Client: This site on a cupin domain-containing protein from Bacillota mixes acidic, small polar and hydrophobic side chains, mostly along strands. How can an antibody cover the greasy parts while repaying polar groups for the water they lose?

The target is: MYGKGRAFTHCTLQPGCSIGFHLHENESETYYIYSGTGEFNDNGVISTVSAGDVTFTGAGEGHGLKNIGSEPLEFIALILYK

The starting Fv is: VH: EVHLVESGGALVKPGGSLKLSCAASGFTLRSRISSWVRQTPDKRLEWVATILSAGGDTYYPDSVKGQFTISRDNAKNTLYLQMSSLKSEDTAMYYCSIQKSIRKYYWGQGTSVTVSS VL: DVLMTQTPLSLPVSLGDQASISCKSSQSHVHSNGKIYVEWYLQKPGQSPKLLVYKTSNLASGVPDRFSGSGSGTDFTLKISRVEAEDLGTYYCFQPSQYSRAFGGGTKLEIK

Backbone model:
Amino acid sequence: MYGKGRAFTHCTLQPGCSIGFHLHENESETYYIYSGTGEFNDNGVISTVSAGDVTFTGAGEGHGLKNIGSEPLEFIALILYK
Amino acid sequence: EVHLVESGGALVKPGGSLKLSCAASGFTLRSRISSWVRQTPDKRLEWVATILSAGGDTYYPDSVKGQFTISRDNAKNTLYLQMSSLKSEDTAMYYCSIQKSIRKYYWGQGTSVTVSS
Amino acid sequence: DVLMTQTPLSLPVSLGDQASISCKSSQSHVHSNGKIYVEWYLQKPGQSPKLLVYKTSNLASGVPDRFSGSGSGTDFTLKISRVEAEDLGTYYCFQPSQYSRAFGGGTKLEIK
């Protein structure tokens, strides 16, 4: 990442799994949803996400993601430093 | 092709009950955040209920809490609003609004509820 | 619940004018850690509301850059730098938190 970030990762949430709500300090995180459907928490605003959706959480903000469906939720996570 | 069709709106007397339906076709309601929004005769929009995707958590404004119940039947691909103890201020066009994906919503054509003695 | 107060209720304009719509929340937070974010919608007669702005200042896909949203705390604004005929209709601000969703009272943008 040339010192500009720390992650560019393919992630899978199995049915019933989640990433709990958490804050990012001095970094941003982007999810690109590759397949499946999830429930995304964007600083208290809950949204449905599905394939092709992009989320962005900036420094000082928080987010979470749940797979409450029956299929794997697959996404790419990109973490860039502020 | 995506369609949302609300039904069940009627003229009712104060204190009455109604159950509204929103039948979805062209996509599935499973795992989608779904809401009811009403538009009163003076064109105000009021959010009245939301049901979250799989867990079925529900949320209501104070104005209708304990009076309205949102539910979803995934097998019938249908969203419901059970209304009780209806009052004149509940007179409105009732719309379902289904979140297709982040920041993308489907809306129905509405079903009319009139509460009058 | 968070209440959203929107002004003006009616905004007559000439095409090419700048327009500005205000939305004020009754609280600066939804709960202890949930600050207010605002969405803006346009509803044309016979149509469903269309999202213009999300998270206070981000333009939705396909929305022209003559629209802009701003604000923080309790005070939020939608601006249109040069009104076009397709911009006419009723504008609503919306607070979308899962704990307290609320629309503003609406602003009708119309030709004077």
């Amino acid at each position: 990442m040339y010192g500009k970030g720390r992650a560019f990762t393919h992630c899978t949430l199995q049915p019933g799994c989640s990433i709990g709500f958490h804050l990012h300090e001095n970094e941003s995180e982007t999810y690109y949803i590759y397949s499946g459907t999830g429930e995304f928490n964007d600083n208290g605003v809950i949204s449905t996400v599905s394939a092709g959706d992009v989320t962005f959480t900036g420094a000082g903000e928080g987010h979470g993601l749940k797979n409450i469906g029956s299929e794997p939720l697959e996404f790419i996570a990109l973490i860039l430093y502020k | 092709e995506v369609h949302l069709v609300e039904s069940g709106g009627a003229l009712v007397k104060p204190g009455g009950s109604l159950k509204l339906s929103c039948a979805a076709s062209g996509f599935t309601l499973r795992s989608r955040i779904s809401s009811w929004v009403r538009q009163t005769p003076d064109k105000r929009l009021e959010w009245v209920a939301t049901i979250l995707s799989a867990g079925g958590d529900t949320y209501y404004p104070d104005s209708v809490k304990g009076q309205f119940t949102i539910s979803r039947d995934n097998a019938k691909n249908t969203l419901y609003l059970q209304m009780s103890s209806l009052k004149s201020e509940d007179t409105a066009m009732y719309y379902c609004s289904i979140q297709k994906s982040i920041r993308k919503y489907y809306w129905g054509q509405g079903t009319s509820v009139t509460v009058s003695s | 619940d968070v209440l959203m107060t929107q002004t003006p209720l009616s905004l007559p304009v000439s095409l090419g004018d700048q327009a500005s719509i205000s939305c004020k929340s009754s609280q600066s937070h939804v709960h202890s850690n949930g600050k207010i974010y605002v969405e803006w919608y346009l509803q044309k007669p016979g149509q469903s509301p269309k999202l213009l702005v999300y998270k206070t200042s981000n333009l939705a896909s396909g929305v022209p850059d003559r629209f802009s949203g701003s604000g923080s705390g309790t005070d939020f604004t939608l601006k249109i730098s040069r009104v076009e005929a397709e911009d006419l209709g009723t504008y609503y601000c919306f607070q979308p938190s899962q704990y307290s969703r609320a629309f503003g009272g609406g602003t009708k943008l119309e030709i004077k």

Consultant: All structures and binding effects here are computed, not measured. Numbering is sequential along each chain rather than by an antibody scheme; binder residues are marked heavy or light, and the rest are the target's.

Initially, heavy Ile33, Gln99 and Ile102 hydrogen-bond to target Thr48, and heavy Ser53 to target Glu39. Light Lys55 forms salt bridges with target Asp42 and Glu61.

Client: What does heavy Ser53His do in CDR-H2?

Consultant: It is disfavored by the calculation. Serine bonds to target Glu39 through both backbone and side chain. Histidine keeps a side-chain bond and meets target Ile68, but loses the backbone bond. Heavy Ile102 also loses its bond to target Asp53, although heavy Gln99 gains one to target Ser47. The ring may displace the backbone.

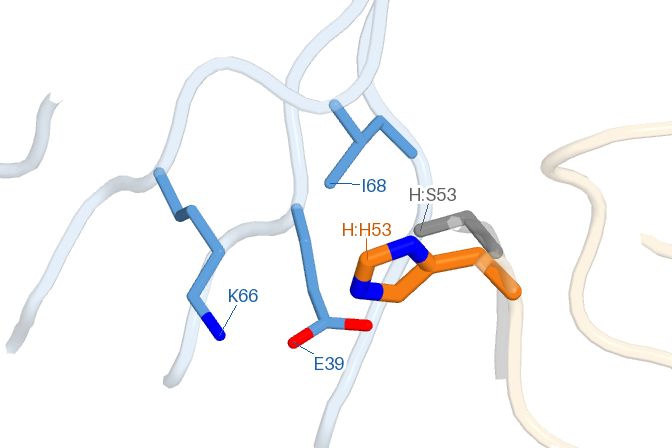
Heavy Ser53His, old side chain gray and new orange, with target Glu39, Lys66 and Ile68 in blue. Dashes in these pictures mark polar contacts in a single prediction; the text goes by what most predictions agree on, which may be fewer bonds.

Client: And light Arg101Tyr, in CDR-L3?

Consultant: Predicted binding is essentially unchanged, so arginine stays. Either residue only grazes target Ile46, which probably leaves little to gain or lose.

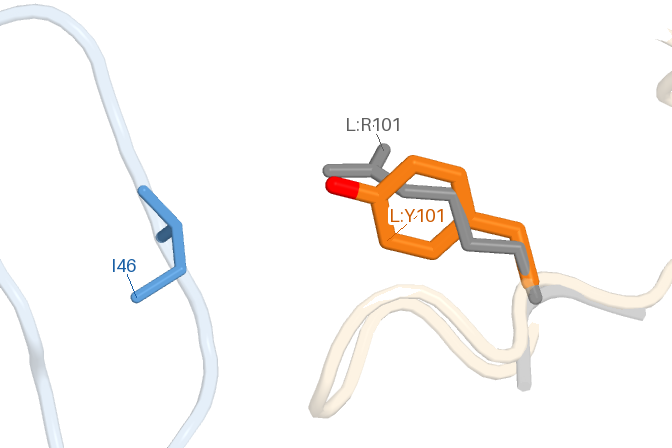
Light Arg101Tyr beside target Ile46.

Client: What about heavy Leu52Ile with heavy Ser101Leu?

Consultant: This variant is expected to be a much weaker binder. Originally, heavy Leu52 brushes target Glu39 and Ile46, and heavy Ser101 in CDR-H3 skims target Thr48, Ser50 and Asp53. The variant cannot be placed reliably on the target, so contacts cannot explain the drop or assign blame.

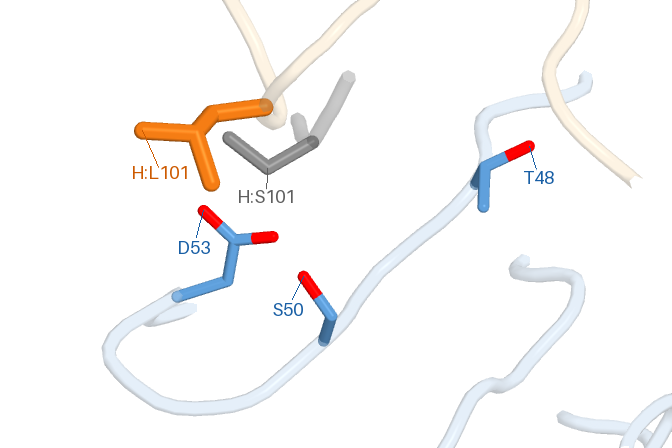
Heavy Ser101Leu with target Thr48, Ser50 and Asp53.

Client: How does heavy Ala54Leu with heavy Ile102Tyr fare?

Consultant: The calculation disfavors the pair. Heavy position 54 rests against target Ile68 either way. The tyrosine keeps the backbone bonds, adds a hydrogen bond to target Asp42 and reaches target Ser47, Val54 and Thr55. The added bulk may carry a cost that these contacts do not reveal.

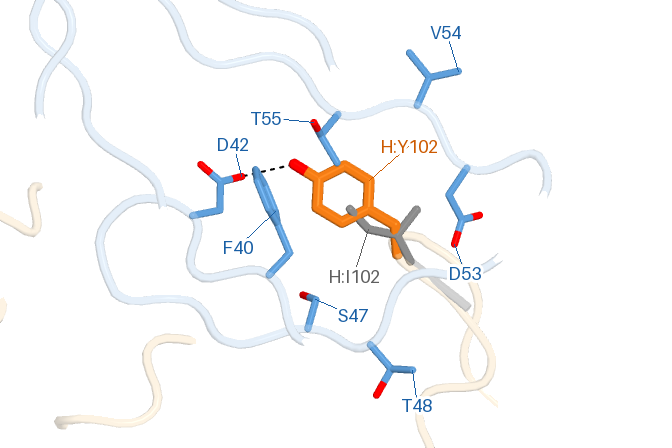
Heavy Ile102Tyr among target Asp42, Ser47, Thr48, Asp53 and Thr55.

Client: And heavy Ile102Leu alone?

Consultant: It is favored by the calculation and becomes the template, the design that subsequent variants build on. Like isoleucine, this CDR-H3 leucine lies against target Val49 and Asp53, with backbone bonds to target Thr48 and Asp53. Since the partners are unchanged, I can only infer that moving the branch away from the backbone eases the fit.

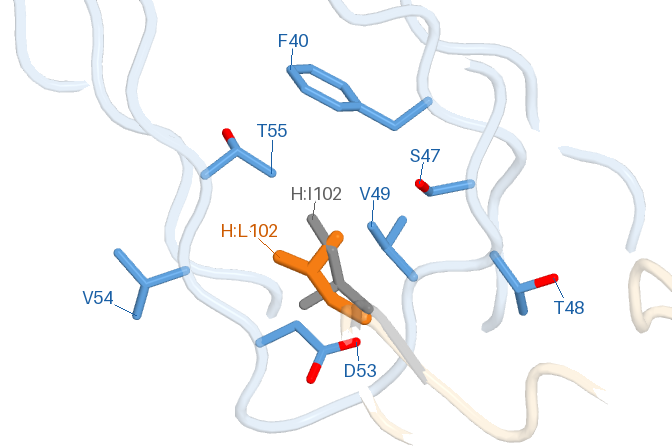
Heavy Ile102Leu among target Thr48, Val49 and Asp53.

Client: What happens with heavy Ser31Gly, in CDR-H1?

Consultant: The calculation has no real preference, and the template stands. Serine here leans on target Ile68, whereas glycine hardly reaches target Thr37 and Thr48. The serine contact seems to be worth little.

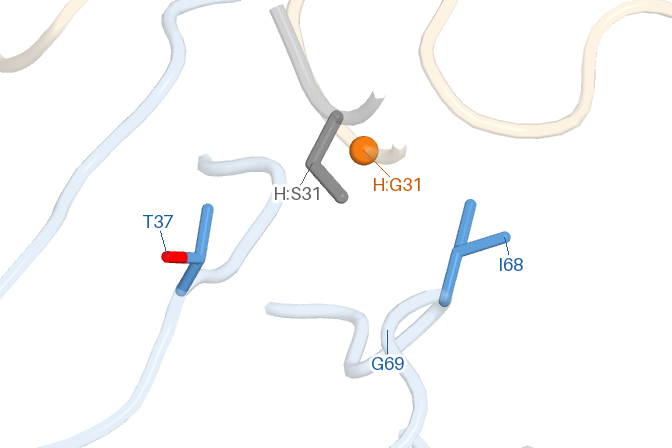
Heavy Ser31Gly near target Thr37, Ile68 and Gly69.

Client: And heavy Ser31Thr?

Consultant: This is expected to be a stronger binder and is carried forward. Threonine touches target Thr37 as well as Ile68, and heavy Arg30 gains a hydrogen bond to the target Ile68 backbone. The extra methyl group may help seat the loop in this template.

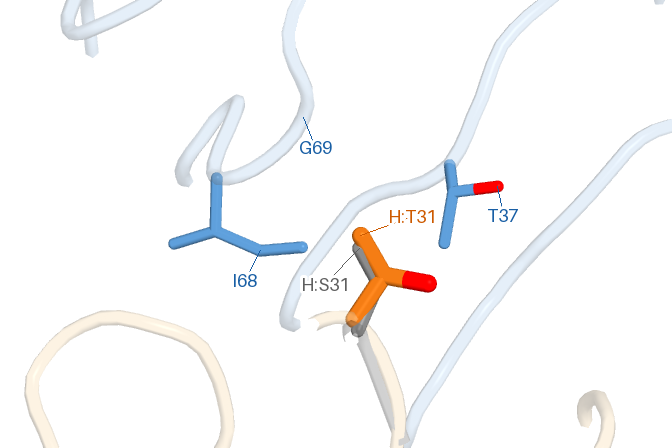
Heavy Ser31Thr near target Thr37, Ile68 and Gly69.

Client: What about heavy Leu52Asp with light Arg101Tyr?

Consultant: That combination is disfavored by the calculation. Heavy Leu52 sits against target Glu39 and Ile46, while aspartate holds no lasting contact. The heavy Arg30 bond disappears, as does the heavy Ser53 backbone bond to target Glu39. The light substitution remains peripheral and is neutral alone on the starting design, so I suspect the aspartate, a negative charge near a target acid.

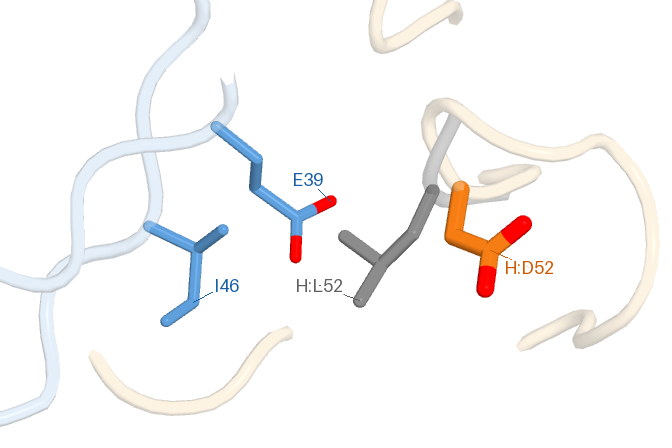
Heavy Leu52Asp with target Glu39 and Ile46.

Client: What does light Ser97Leu do in CDR-L3?

Consultant: Expected binding stays level, so it is not kept. Serine skims target Gly44 and Val45, and leucine settles against that glycine, apparently too superficial a contact to matter.

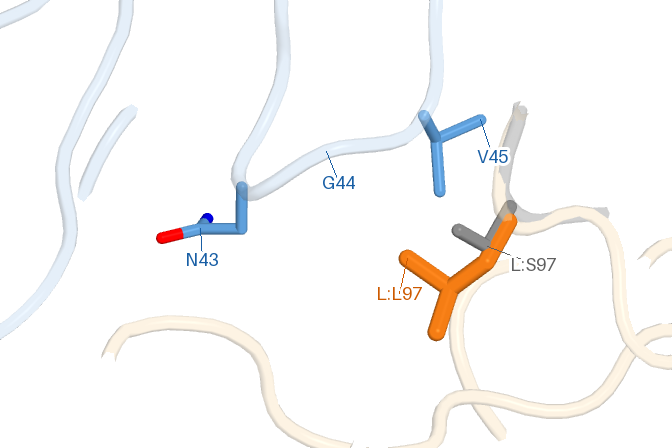
Light Ser97Leu beside target Asn43, Gly44 and Val45.

Client: And heavy Ile33Thr with light Lys55Tyr?

Consultant: The calculation strongly disfavors them. In CDR-H1, threonine keeps the backbone bond to target Thr48 but gives up isoleucine's packing against target Ile46 and Ser47. In CDR-L2, tyrosine replaces the salt bridges to target Asp42 and Glu61 with a hydrogen bond to the former. Light Lys35 picks up a salt bridge to target Asp42, evidently without compensating. Either substitution could be responsible.

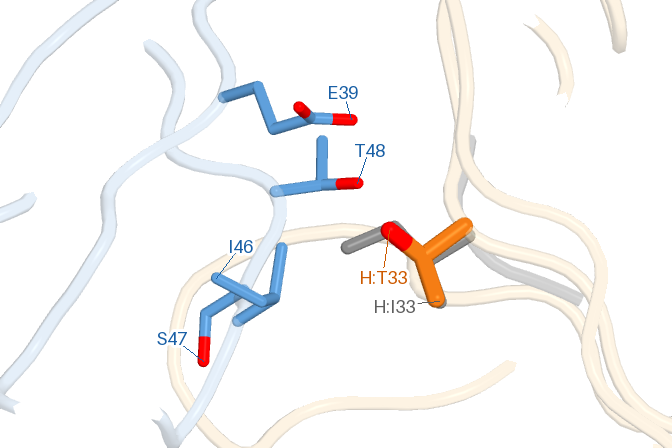
Heavy Ile33Thr with target Glu39, Ile46, Ser47 and Thr48.

Client: How about heavy Lys100Tyr with light Ser97Pro?

Consultant: The variant is expected to be a stronger binder, and both substitutions enter the template. Heavy Lys100 scarcely reaches the target, whereas the tyrosine's backbone bonds to target Ser50. The proline only brushes target Val45. Heavy Arg32 gains a bond to target Ser50 and heavy Arg103 a salt bridge to target Asp53, while light Tyr37 and Lys55 let go of target Glu61. The benefit may come from resettled loops, and neither substitution can be credited alone.

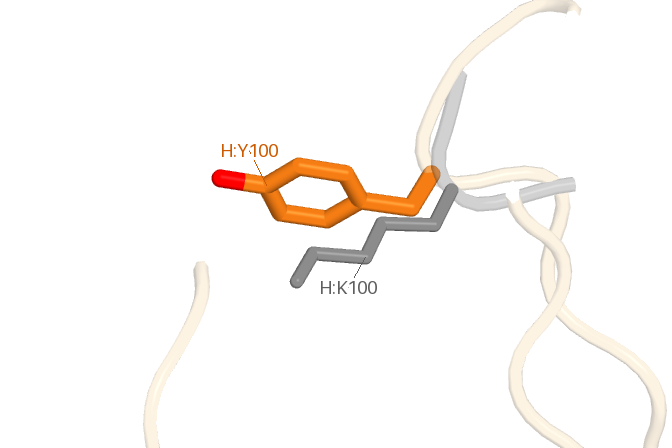
Heavy Lys100Tyr, with no target residue near enough to be drawn.

Client: What follows from light Tyr37Leu with light Pro96Ala?

Consultant: A much weaker binder is expected. In CDR-L1, tyrosine's faint contacts around target Asn43 give way to no stable contact, while light position 96 stays marginal near target Val45. Light Gln98 and Tyr99 gain contacts, but heavy Arg30 and Thr31 lose target Ile68, and heavy Arg32 loses target Ser50. The replaced residues may help orient the whole Fv.

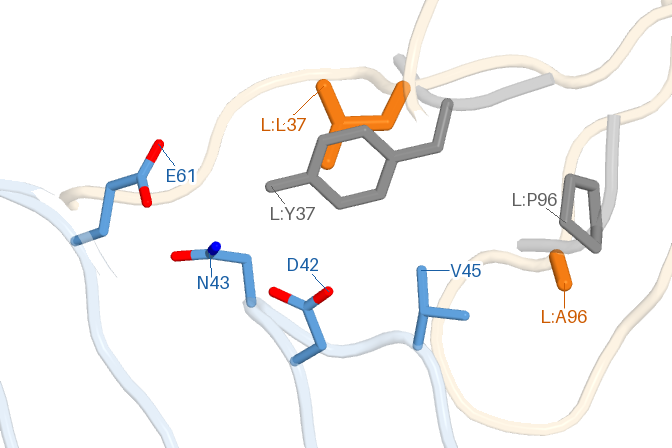
Light Tyr37Leu and Pro96Ala with target Asp42, Asn43, Val45 and Glu61.

Client: What about the reversal, heavy Thr31Ser?

Consultant: It comes out about even in the calculation, and threonine stays. Serine keeps target Thr37 but loses target Ile68. Threonine's earlier advantage therefore seems to depend on the surrounding design.

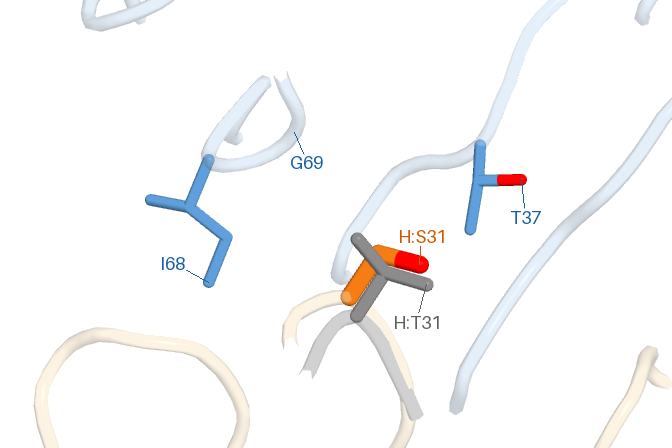
Heavy Thr31Ser near target Thr37, Ile68 and Gly69.

Client: And heavy Leu102Tyr by itself?

Consultant: It is disfavored by the calculation. Tyrosine retains leucine's contacts, adds target Phe40, Ser47 and Thr55, and bonds to target Asp42. However, heavy Arg32 loses target Ser50, heavy Ala54 loses target Ile68, and light Lys55 loses its bond to the target Phe56 backbone. Accommodating the ring plausibly disturbs the wider interface.

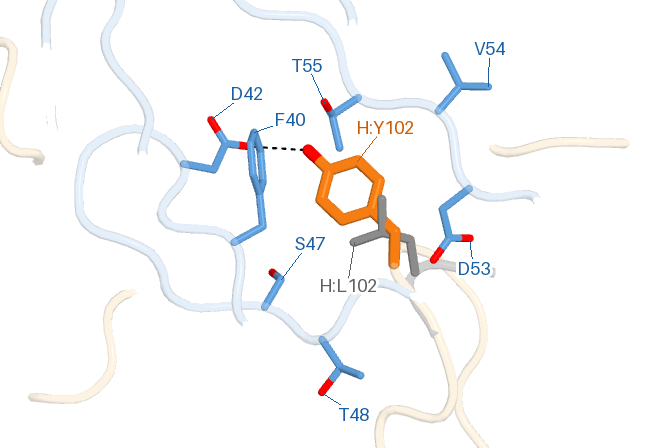
Heavy Leu102Tyr among target Phe40, Asp42, Ser47, Asp53 and Thr55.

Client: What does heavy Leu52Met do?

Consultant: Predicted binding is much the same, so leucine remains. Both rest on target Ile46, suggesting that a flexible nonpolar side chain of similar size serves equally well.

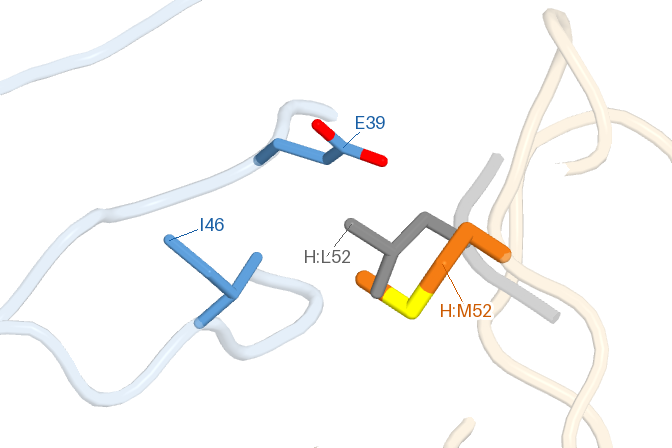
Heavy Leu52Met with target Glu39 and Ile46.

Client: And heavy Gln99Thr with light Asn33Ser?

Consultant: These are heavily disfavored by the calculation. Threonine keeps a backbone bond and packing with target Thr48, but loses glutamine's side-chain bond to that residue's backbone and its contact with target Ser47. Light position 33, in CDR-L1, only skirts the target either way. Threonine's shorter reach is the likelier cause, though it is not isolated.

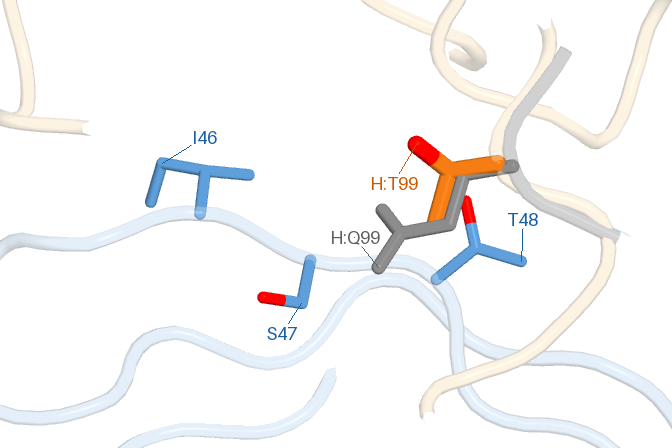
Heavy Gln99Thr with target Ile46, Ser47 and Thr48.

Client: Which design comes out best overall?

Consultant: The one carrying heavy Ser31Thr, Lys100Tyr and Ile102Leu with light Ser97Pro. It is expected to be a much stronger binder than the start, and its interface is modelled with confidence.

Its sequence is: VH: EVHLVESGGALVKPGGSLKLSCAASGFTLRTRISSWVRQTPDKRLEWVATILSAGGDTYYPDSVKGQFTISRDNAKNTLYLQMSSLKSEDTAMYYCSIQYSLRKYYWGQGTSVTVSS VL: DVLMTQTPLSLPVSLGDQASISCKSSQSHVHSNGKIYVEWYLQKPGQSPKLLVYKTSNLASGVPDRFSGSGSGTDFTLKISRVEAEDLGTYYCFQPPQYSRAFGGGTKLEIK

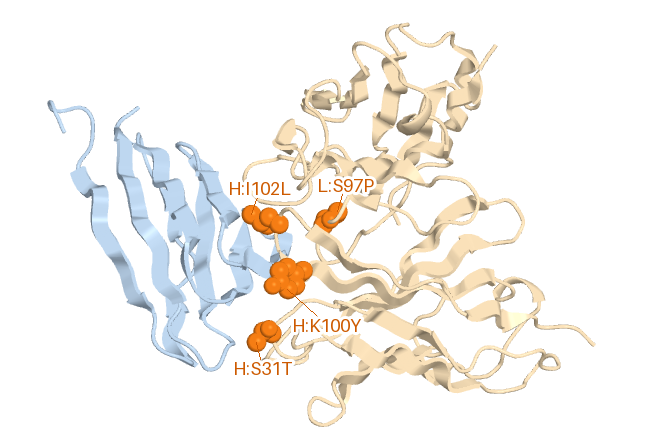
The final complex, target pale blue and binder pale orange, with side chains that differ from the start as orange spheres.

Client: So what does this target want from a binder?

Consultant: The predictions favor hydrogen bonds to the strand at target Thr48, from heavy Ile33, Gln99 and Leu102, with nonpolar packing alongside. They prefer leucine to isoleucine or tyrosine at heavy 102. Paired substitutions suggest keeping a hydrophobic side chain at heavy 33 and a long amide at heavy 99.

Around that core, they favor a small serine at heavy 53 facing target Glu39, leucine or methionine at heavy 52, and threonine at heavy 31, where serine can also serve. Heavy Tyr100 and light Pro97 are favored as a pair. In the preferred model, heavy Arg103, light Lys55 and light Lys35 supply positive charges for target Asp53, Asp42 and Glu61, respectively.

The predictions argue against rings at heavy 53 and 102, and probably against an acid at heavy 52. They also discourage combining heavy Leu52Ile with Ser101Leu, or light Tyr37Leu with Pro96Ala, even though those positions make little direct contact in their templates.